# Shaping a nanobody against a RelE/ParE family toxin

The target is a RelE/ParE family toxin from a type II toxin-antitoxin system of Gammaproteobacteria, and the binder is a nanobody of 121 residues.

Target sequence: MSENNVSVTKQASREFSKLSDDMKKAFTTHMVEALKKGGYSSLETEKFKSIHTSVYEVKVKGRPAGRMFYTTLLDGHIEILAFATKSRNGQDPTIKATVEQRFKDFKSNNGVK

Starting nanobody: QVQLVESGGALVQPGGSLRLSCAASGFIIILSVMRWYRQAPGKEREWVAGIMAIFNIKKYEDSVKGRFTISRDDARNTVYLQMNSLKPEDTAVYYCAKRKHNRTRSGGYYWGQGTQVTVSS

Folding the sequences together gives this model.
């Protein structure tokens, strides 16, 4: 394994475990390909700027599409904050608040104010 | 406090197999990247294999690809290294490792005490 340091919140781990097998495979395939291409920098797909400039979203194809949220706030480290799927009814009203709270918790747990 | 305890090392003949275990406490393996290293006498410690546990993404040093398999048991909070087709050059102390989050200290890992693997006729 390269020098990449990745960890996952307990909440995100539980969310991942509840995804369909197809969605788990889609995220895994995306991660394998991203790491082959360039490590951490290839995981930065879209910024989730409404929360913080270090918070990003990865979308993977599916019905519904899968979403993974992570932060690069600590150099050399990726923390996966959440997994979700895009609602077919167009509403995902709690995901932003959820990611925001978990990012705040991550900062607090790591002594970042 | 993070603890890592390796076990399963033994003396085996060339071509033999062993399974090493790394029992973890103080953190949850599924949330982490876990690594195996080895160190032969007089040599530097070298990376052997790693697993990004949540995605089950596995990587191996070239000399062990096809022979070694890293895996995990989440219920036991344990990482394994299955070693097949062992060769004398695989003789080493094997360590499991977890990288520390502390960005202010370079090169920090938690290490186990290691388990000896000896491949000899």
């Amino acid at each position: 394994m390269s020098e990449n340091n990745v960890s996952v919140t307990k909440q995100a781990s539980r969310e991942f475990s509840k995804l369909s097998d197809d969605m788990k495979k889609a995220f895994t395939t995306h991660m394998v390909e991203a790491l082959k291409k360039g490590g951490y920098s290839s995981l930065e797909t879209e910024k989730f700027k409404s929360i913080h400039t270090s918070v990003y979203e990865v979308k993977v194809k599916g019905r519904p599409a899968g979403r993974m949220f992570y932060t690069t706030l600590l150099d050399g480290h990726i923390e996966i904050l959440a997994f979700a799927t895009k609602s077919r009814n167009g509403q995902d009203p709690t995901i932003k608040a959820t990611v925001e709270q978990r990012f705040k918790d991550f900062k607090s747990n790591n002594g970042v104010k | 406090q993070v603890q890592l305890v390796e076990s399963g090392g033994a003396l085996v003949q060339p071509g033999g197999s062993l399974r090493l275990s790394c029992a973890a406490s103080g953190f949850i393996i599924i949330l982490s990247v876990m690594r195996w290293y080895r160190q032969a006498p007089g040599k530097e410690r070298e990376w052997v294999a790693g697993i990004m546990a949540i995605f089950n993404i596995k990587k191996y040093e070239d000399s062990v690809k096809g022979r070694f398999t890293i895996s995990r048991d989440d219920a036991r909070n344990t990482v394994y290294l299955q070693m097949n087709s062992l060769k004398p050059e695989d003789t080493a102390v094997y360590y499991c490792a977890k990288r520390k989050h502390n960005r202010t200290r370079s090169g920090g890992y938690y290490w186990g005490q290691g388990t000896q693997v000896t491949v000899s006729s």

Numbering runs sequentially along each chain and follows no antibody scheme. All structures and outcomes here come from computation, not from experiment.

The site is built around the target's N-terminal tail and the strand from Asn5 to Val8, which the nanobody's CDR1 meets backbone to backbone. To one side, CDR2 covers a largely hydrophobic surface that includes target Phe16, Met31, Val32, Ile80 and Phe83. CDR3 reaches target Glu3, Asn5 and His77. Each round alters the parent sequence, meaning the best design so far, and is judged against it.

## CDR2 and the hydrophobic surface

Round 1 makes two changes, I54L and K59M. Next to the parent sequence, this variant is predicted to bind better, and both changes are carried forward. Leu54 lies against target Val8, Ser13 and Phe16, as isoleucine did. Met59 keeps the lysine's contact with target Met1 and adds Leu35. A long, uncharged side chain plausibly suits these nonpolar neighbours, though the gain cannot be assigned to either change alone.

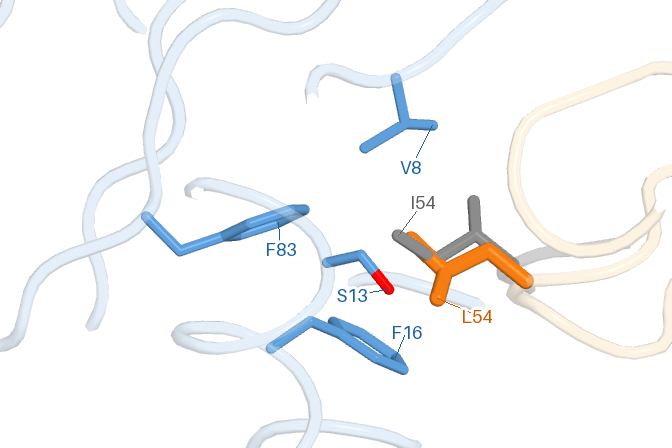
I54L, with the old side chain in gray, the new one in orange, and target Val8, Ser13, Phe16 and Phe83 in blue. These views use one predicted model apiece and draw its polar contacts as dashes; a bond that most other predictions lack is treated as absent in the text.

Round 2 combines L31N, F55I and I57G. The set appears strongly detrimental to predicted binding and is dropped. The variant cannot be placed reliably on the target, so only the old contacts offer clues. Phe55 nestles among target Phe16, Phe27, Thr28, Met31, Ile80 and Phe83, while Ile57 covers Thr28, Met31, Val32 and Leu35. Removing a ring at one position and the whole side chain at the other probably strips away much of this packing.

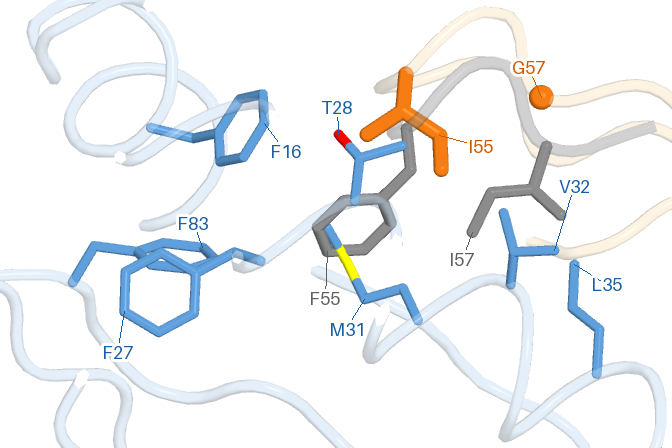
F55I and I57G beside target Phe16, Thr28, Met31, Val32, Leu35 and Phe83.

## CDR1 at the target's strand

Round 3 tries L31N alone. In the model it makes for an essentially unchanged binder, and the parent sequence stays. Asn31 keeps both the backbone hydrogen bond and the packing with target Val8, while trading contact with Lys10 for a hydrogen bond to Ser13. This neutral exchange points to the CDR2 changes as the likely trouble in round 2.

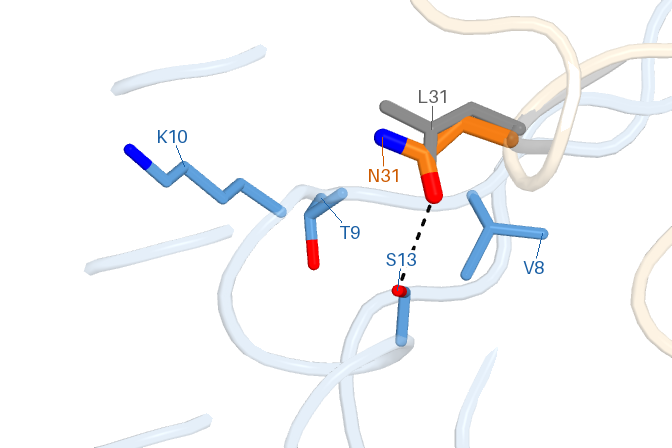
L31N beside target Val8, Thr9, Lys10 and Ser13.

Round 4 brings L31E, H101P and N102S. The variant is expected to bind worse than the parent sequence and is set aside. Glu31 holds the backbone bond to target Val8 and the contact with Lys10, but no longer packs against Val8. Pro101 gives up target His77 and only grazes Asn110, while Ser102 skims Leu74 instead of Asp75.

Elsewhere, binder Arg103 bonds to the backbone of target Gly111, binder Arg105 forms a salt bridge with target Asp75, and binder Tyr109 loses its bond to target Glu3. The losses may outweigh the new polar contacts, which often yield little because their partners must first shed water.

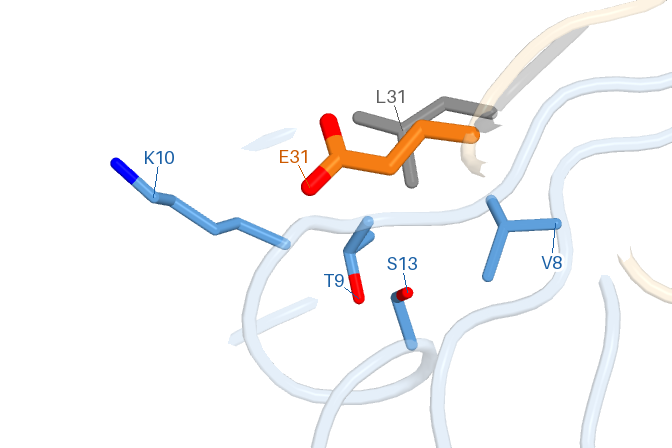
L31E beside target Val8, Thr9, Lys10 and Ser13.

## The flanks of the site

Round 5 pairs M59K with S106G. Together they appear very damaging to predicted binding, and neither is kept. No trustworthy complex emerges. In the parent sequence, Met59 touches target Met1 and Leu35, whereas Ser106 has no lasting partner. Restoring a charge at 59 may cost packing in this background, and glycine may loosen CDR3, but the round cannot separate the two.

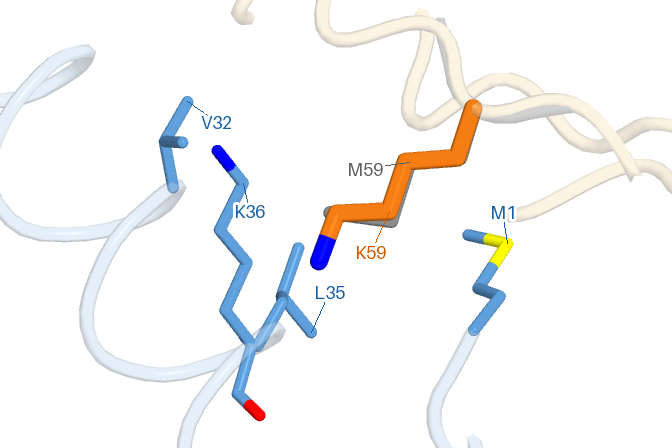
M59K laid onto the earlier design's pose, with target Met1, Val32, Leu35 and Lys36.

Round 6 isolates H101P. The modelled result is a binder about as good as before, so the change is not adopted. His101 rests on target His77, whereas proline merely brushes Leu74, His77 and Asn110. The histidine contact therefore seems dispensable, and proline alone does not account for round 4.

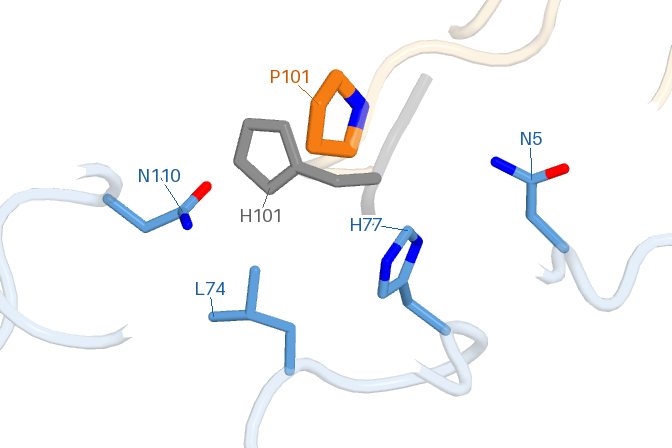
H101P near target Asn5, Leu74, His77 and Asn110.

## The middle of the strand

Round 7 introduces S32H. Compared with the parent sequence, the variant is predicted to bind better, and it becomes the new parent. Ser32 hardly reaches target Val6, but His32 settles against Ser7. Since this is the only change, it earns the credit, probably because the larger ring spans a gap that serine leaves open.

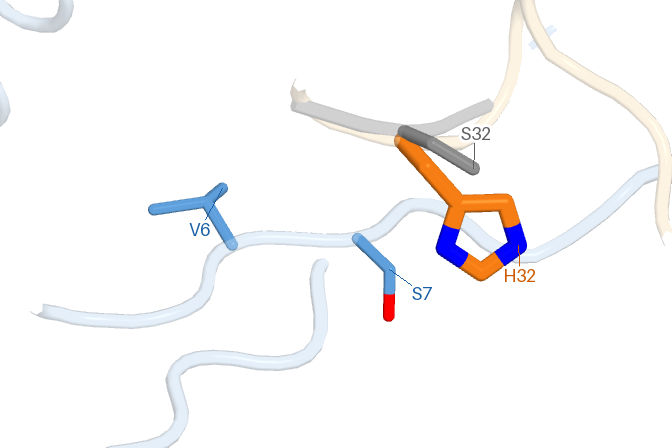
S32H beside target Val6 and Ser7.

## CDR3 and the neighbouring loops

Round 8 combines I57M, R99W and R103V. These changes appear highly detrimental to computed binding and are discarded. Met57 retains target Val32 and Leu35 but loses Thr28 and Met31. Trp99 still lies against target Asn5, yet lacks arginine's hydrogen bond to the Glu3 backbone. Either loss could matter. Val103 gains contact with target Val112, and binder Arg35 gains a bond to target Asn5, evidently without making up the difference.

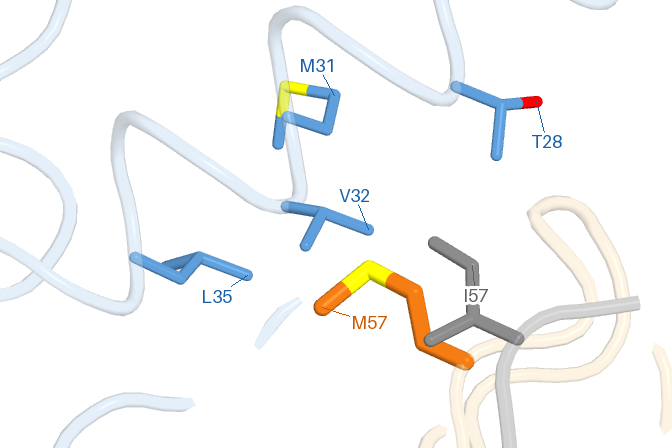
I57M against target Thr28, Met31, Val32 and Leu35.

Round 9 tests R103W. It makes for a binder of much the same predicted strength, and the parent sequence stands. Arg103 has no persistent contact here, while tryptophan spreads over target Leu74, Asn110, Gly111 and Val112. Most of these are loop residues, which may be too mobile to reward packing. More contact need not mean a better design.

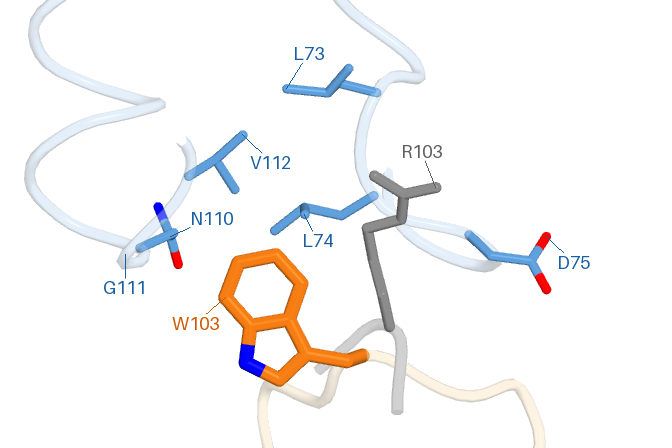
R103W near target Leu74, Asn110, Gly111 and Val112.

Round 10 makes L31H, V33I and R99K. The variant is expected to bind about as well as the parent sequence and does not replace it. His31 keeps the backbone bond to target Val8 and the contact with Lys10, though the Val8 packing goes. Ile33 stays on target Val6 but leaves Met1. Lys99 reproduces arginine's contacts with target Asn5 and the Glu3 backbone, suggesting that a flexible, positively charged donor can do what tryptophan did not.

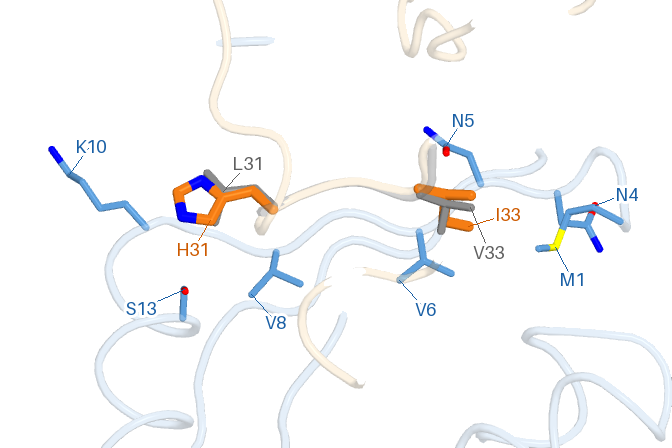
L31H and V33I along target Met1, Val6, Val8, Lys10 and Ser13.

## CDR2 against the helices

Round 11 brings M52G, I57L and H101Y. The combination appears severely harmful to predicted binding and is dropped. No dependable binding arrangement is found. In the parent sequence, Met52 touches target Val6 and Leu35, Ile57 lies along the target helix from Thr28 to Leu35, and His101 contacts target His77 and bonds to Asn110. Glycine could leave a cavity, leucine branches differently from isoleucine, and tyrosine adds bulk, but their separate effects are unknown.

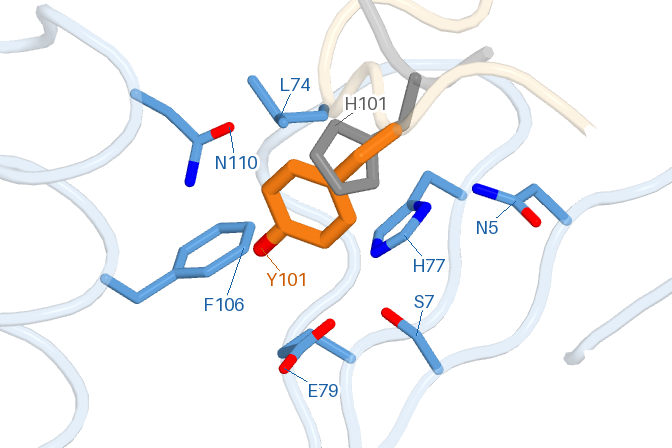
H101Y laid onto the earlier design's pose, near target Leu74, His77, Glu79, Phe106 and Asn110.

Round 12 combines L31H, F55Y and I57F. In the model they make for a far worse binder, so none is retained. Again the complex is too uncertain to read. Histidine at 31 was tolerated in round 10, which directs suspicion to CDR2. Tyrosine would bring a hydroxyl to the nonpolar site around target Phe16, Ile80 and Phe83, and a ring at 57 may crowd the helix that isoleucine fits.

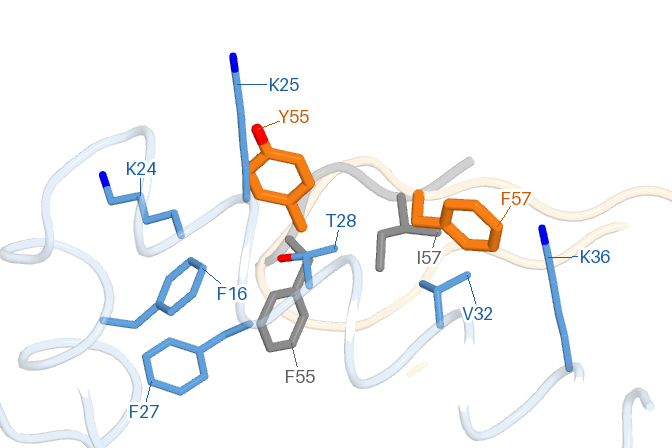
F55Y and I57F near target Phe16, Phe27, Thr28, Val32 and Lys36.

## The CDR3 rim and CDR1

Round 13 pairs K100Q with R103P. This variant and the parent sequence are predicted to bind about equally well, and the parent stays. Gln100 loses a faint contact with target Asn5, and Pro103 just reaches Leu74 and Asn110. Neither original side chain was closely engaged, which may explain the tolerance.

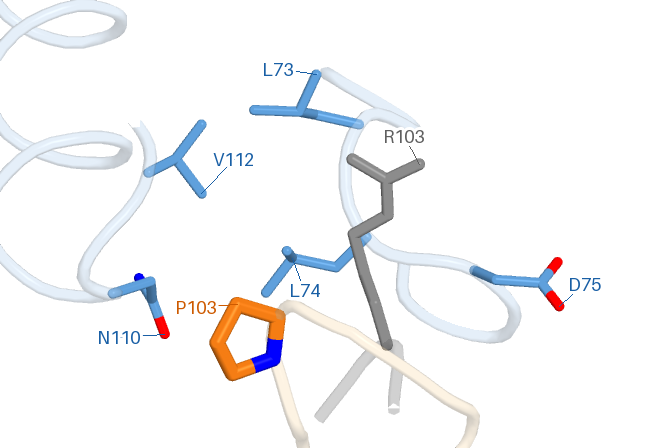
R103P near target Leu74, Asp75, Asn110 and Val112.

Round 14 makes L31N, H101P and N102S. The set appears beneficial to predicted binding, and all three changes enter the parent sequence. Asn31 again keeps its hold on target Val8 and exchanges Lys10 for a bond to Ser13. Pro101 replaces histidine's packing on target His77 and bond to Asn110 with glancing contacts, and Ser102 now grazes Leu74. Binder Arg99 and Arg103 gain bonds to the backbones of target Gly76 and Gly111, respectively, while binder Met52 eases off target Val6.

L31N and H101P were each neutral in an earlier parent, so the gain may depend on their combination, on Ser102, or on the presence of His32. The contrast with round 4 suggests that asparagine suits position 31 better than glutamate, although those variants also differ at 32.

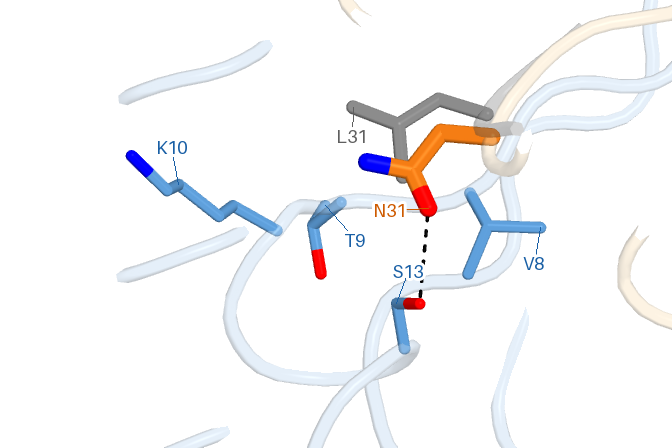
L31N with target Val8, Thr9, Lys10 and Ser13.

## Where the target's tail meets a helix

Round 15 tries M59V. By prediction it makes for a much worse binder, and methionine stays. Met59 reaches target Met1, Val32, Leu35 and Lys36, whereas valine makes no stable contact, probably because it is too short. Binder Arg35 also loses its bond to the backbone of target Ser2. Extra packing by binder Met52 and Phe55 does not compensate.

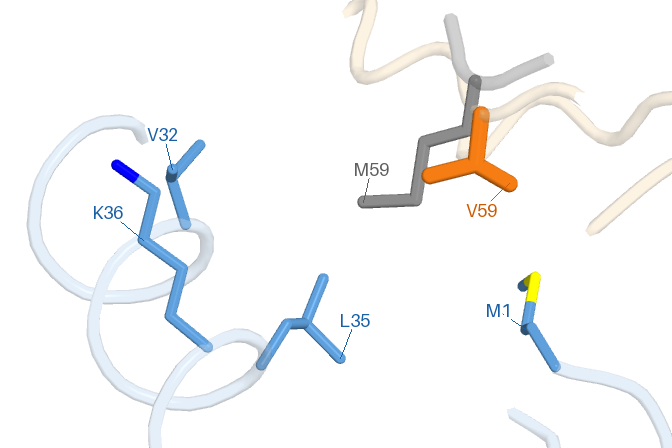
M59V near target Met1, Val32, Leu35 and Lys36.

Round 16 pairs M52L with M59K. Next to the parent sequence, the variant is expected to bind about equally well, and it is not adopted. Lys59 keeps only target Met1, but Leu52 sits against target Val6, which methionine only skimmed. Binder Leu54 and Phe55 gain target Phe83 and Phe27, respectively, while binder His32, Arg35 and Ile57 lose target Ser7, Ser2 and Thr28. Leu52 may offset the cost of lysine, though the contacts do not fully explain the contrast with round 5.

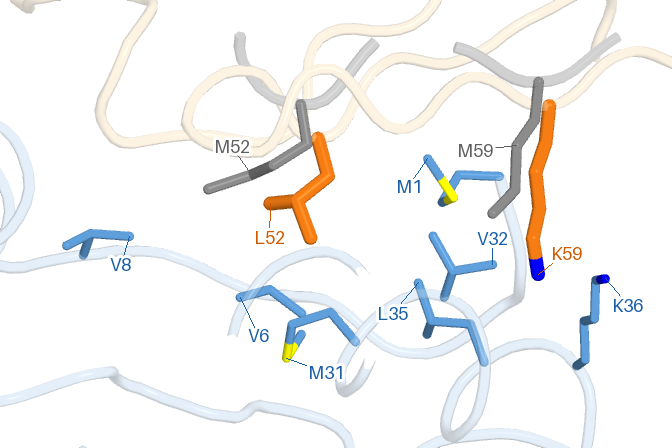
M59K and M52L among target Met1, Val6, Val32, Leu35 and Lys36.

## The whole interface

The best design comes from round 14 and carries L31N, S32H, I54L, K59M, H101P and N102S. It is predicted to bind far better than the starting nanobody, and its interface is modelled with confidence.

Final sequence: QVQLVESGGALVQPGGSLRLSCAASGFIIINHVMRWYRQAPGKEREWVAGIMALFNIKMYEDSVKGRFTISRDDARNTVYLQMNSLKPEDTAVYYCAKRKPSRTRSGGYYWGQGTQVTVSS

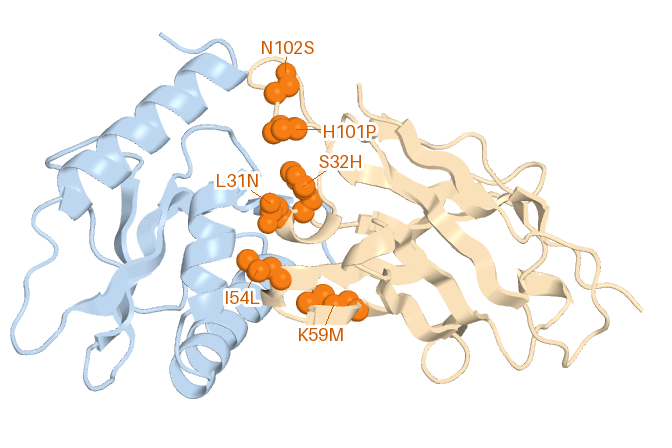
The final complex, with the target in pale blue, the binder in pale orange and the side chains that differ from the start as orange spheres.

The predictions favor a hydrophobic CDR2, with Leu54, Phe55 and Ile57 fitted against the target's helices and nearby strands. Every variant altering 55 or 57 fares far worse, although always with other changes present. Position 59 seems to need reach: methionine serves well, lysine is tolerated alongside Leu52, and valine falls short.

Along the target's strand, they favor keeping the backbone bond from binder position 31 to target Val8, with asparagine a suitable side chain and histidine beside it at 32. Binder Arg35, Tyr37, Arg99 and Tyr109 supply hydrogen bonds to the target's tail, and lysine appears an acceptable substitute at 99. Binder positions 100 to 103 are more permissive, though added bulk at 103 brings no predicted gain.

The changes to avoid, on this evidence, are shortening 59 and reshaping 55 or 57. Glutamate at 31, tryptophan at 99 and glycine at 52 or 106 also deserve caution, since each appears only in a combination predicted to bind worse.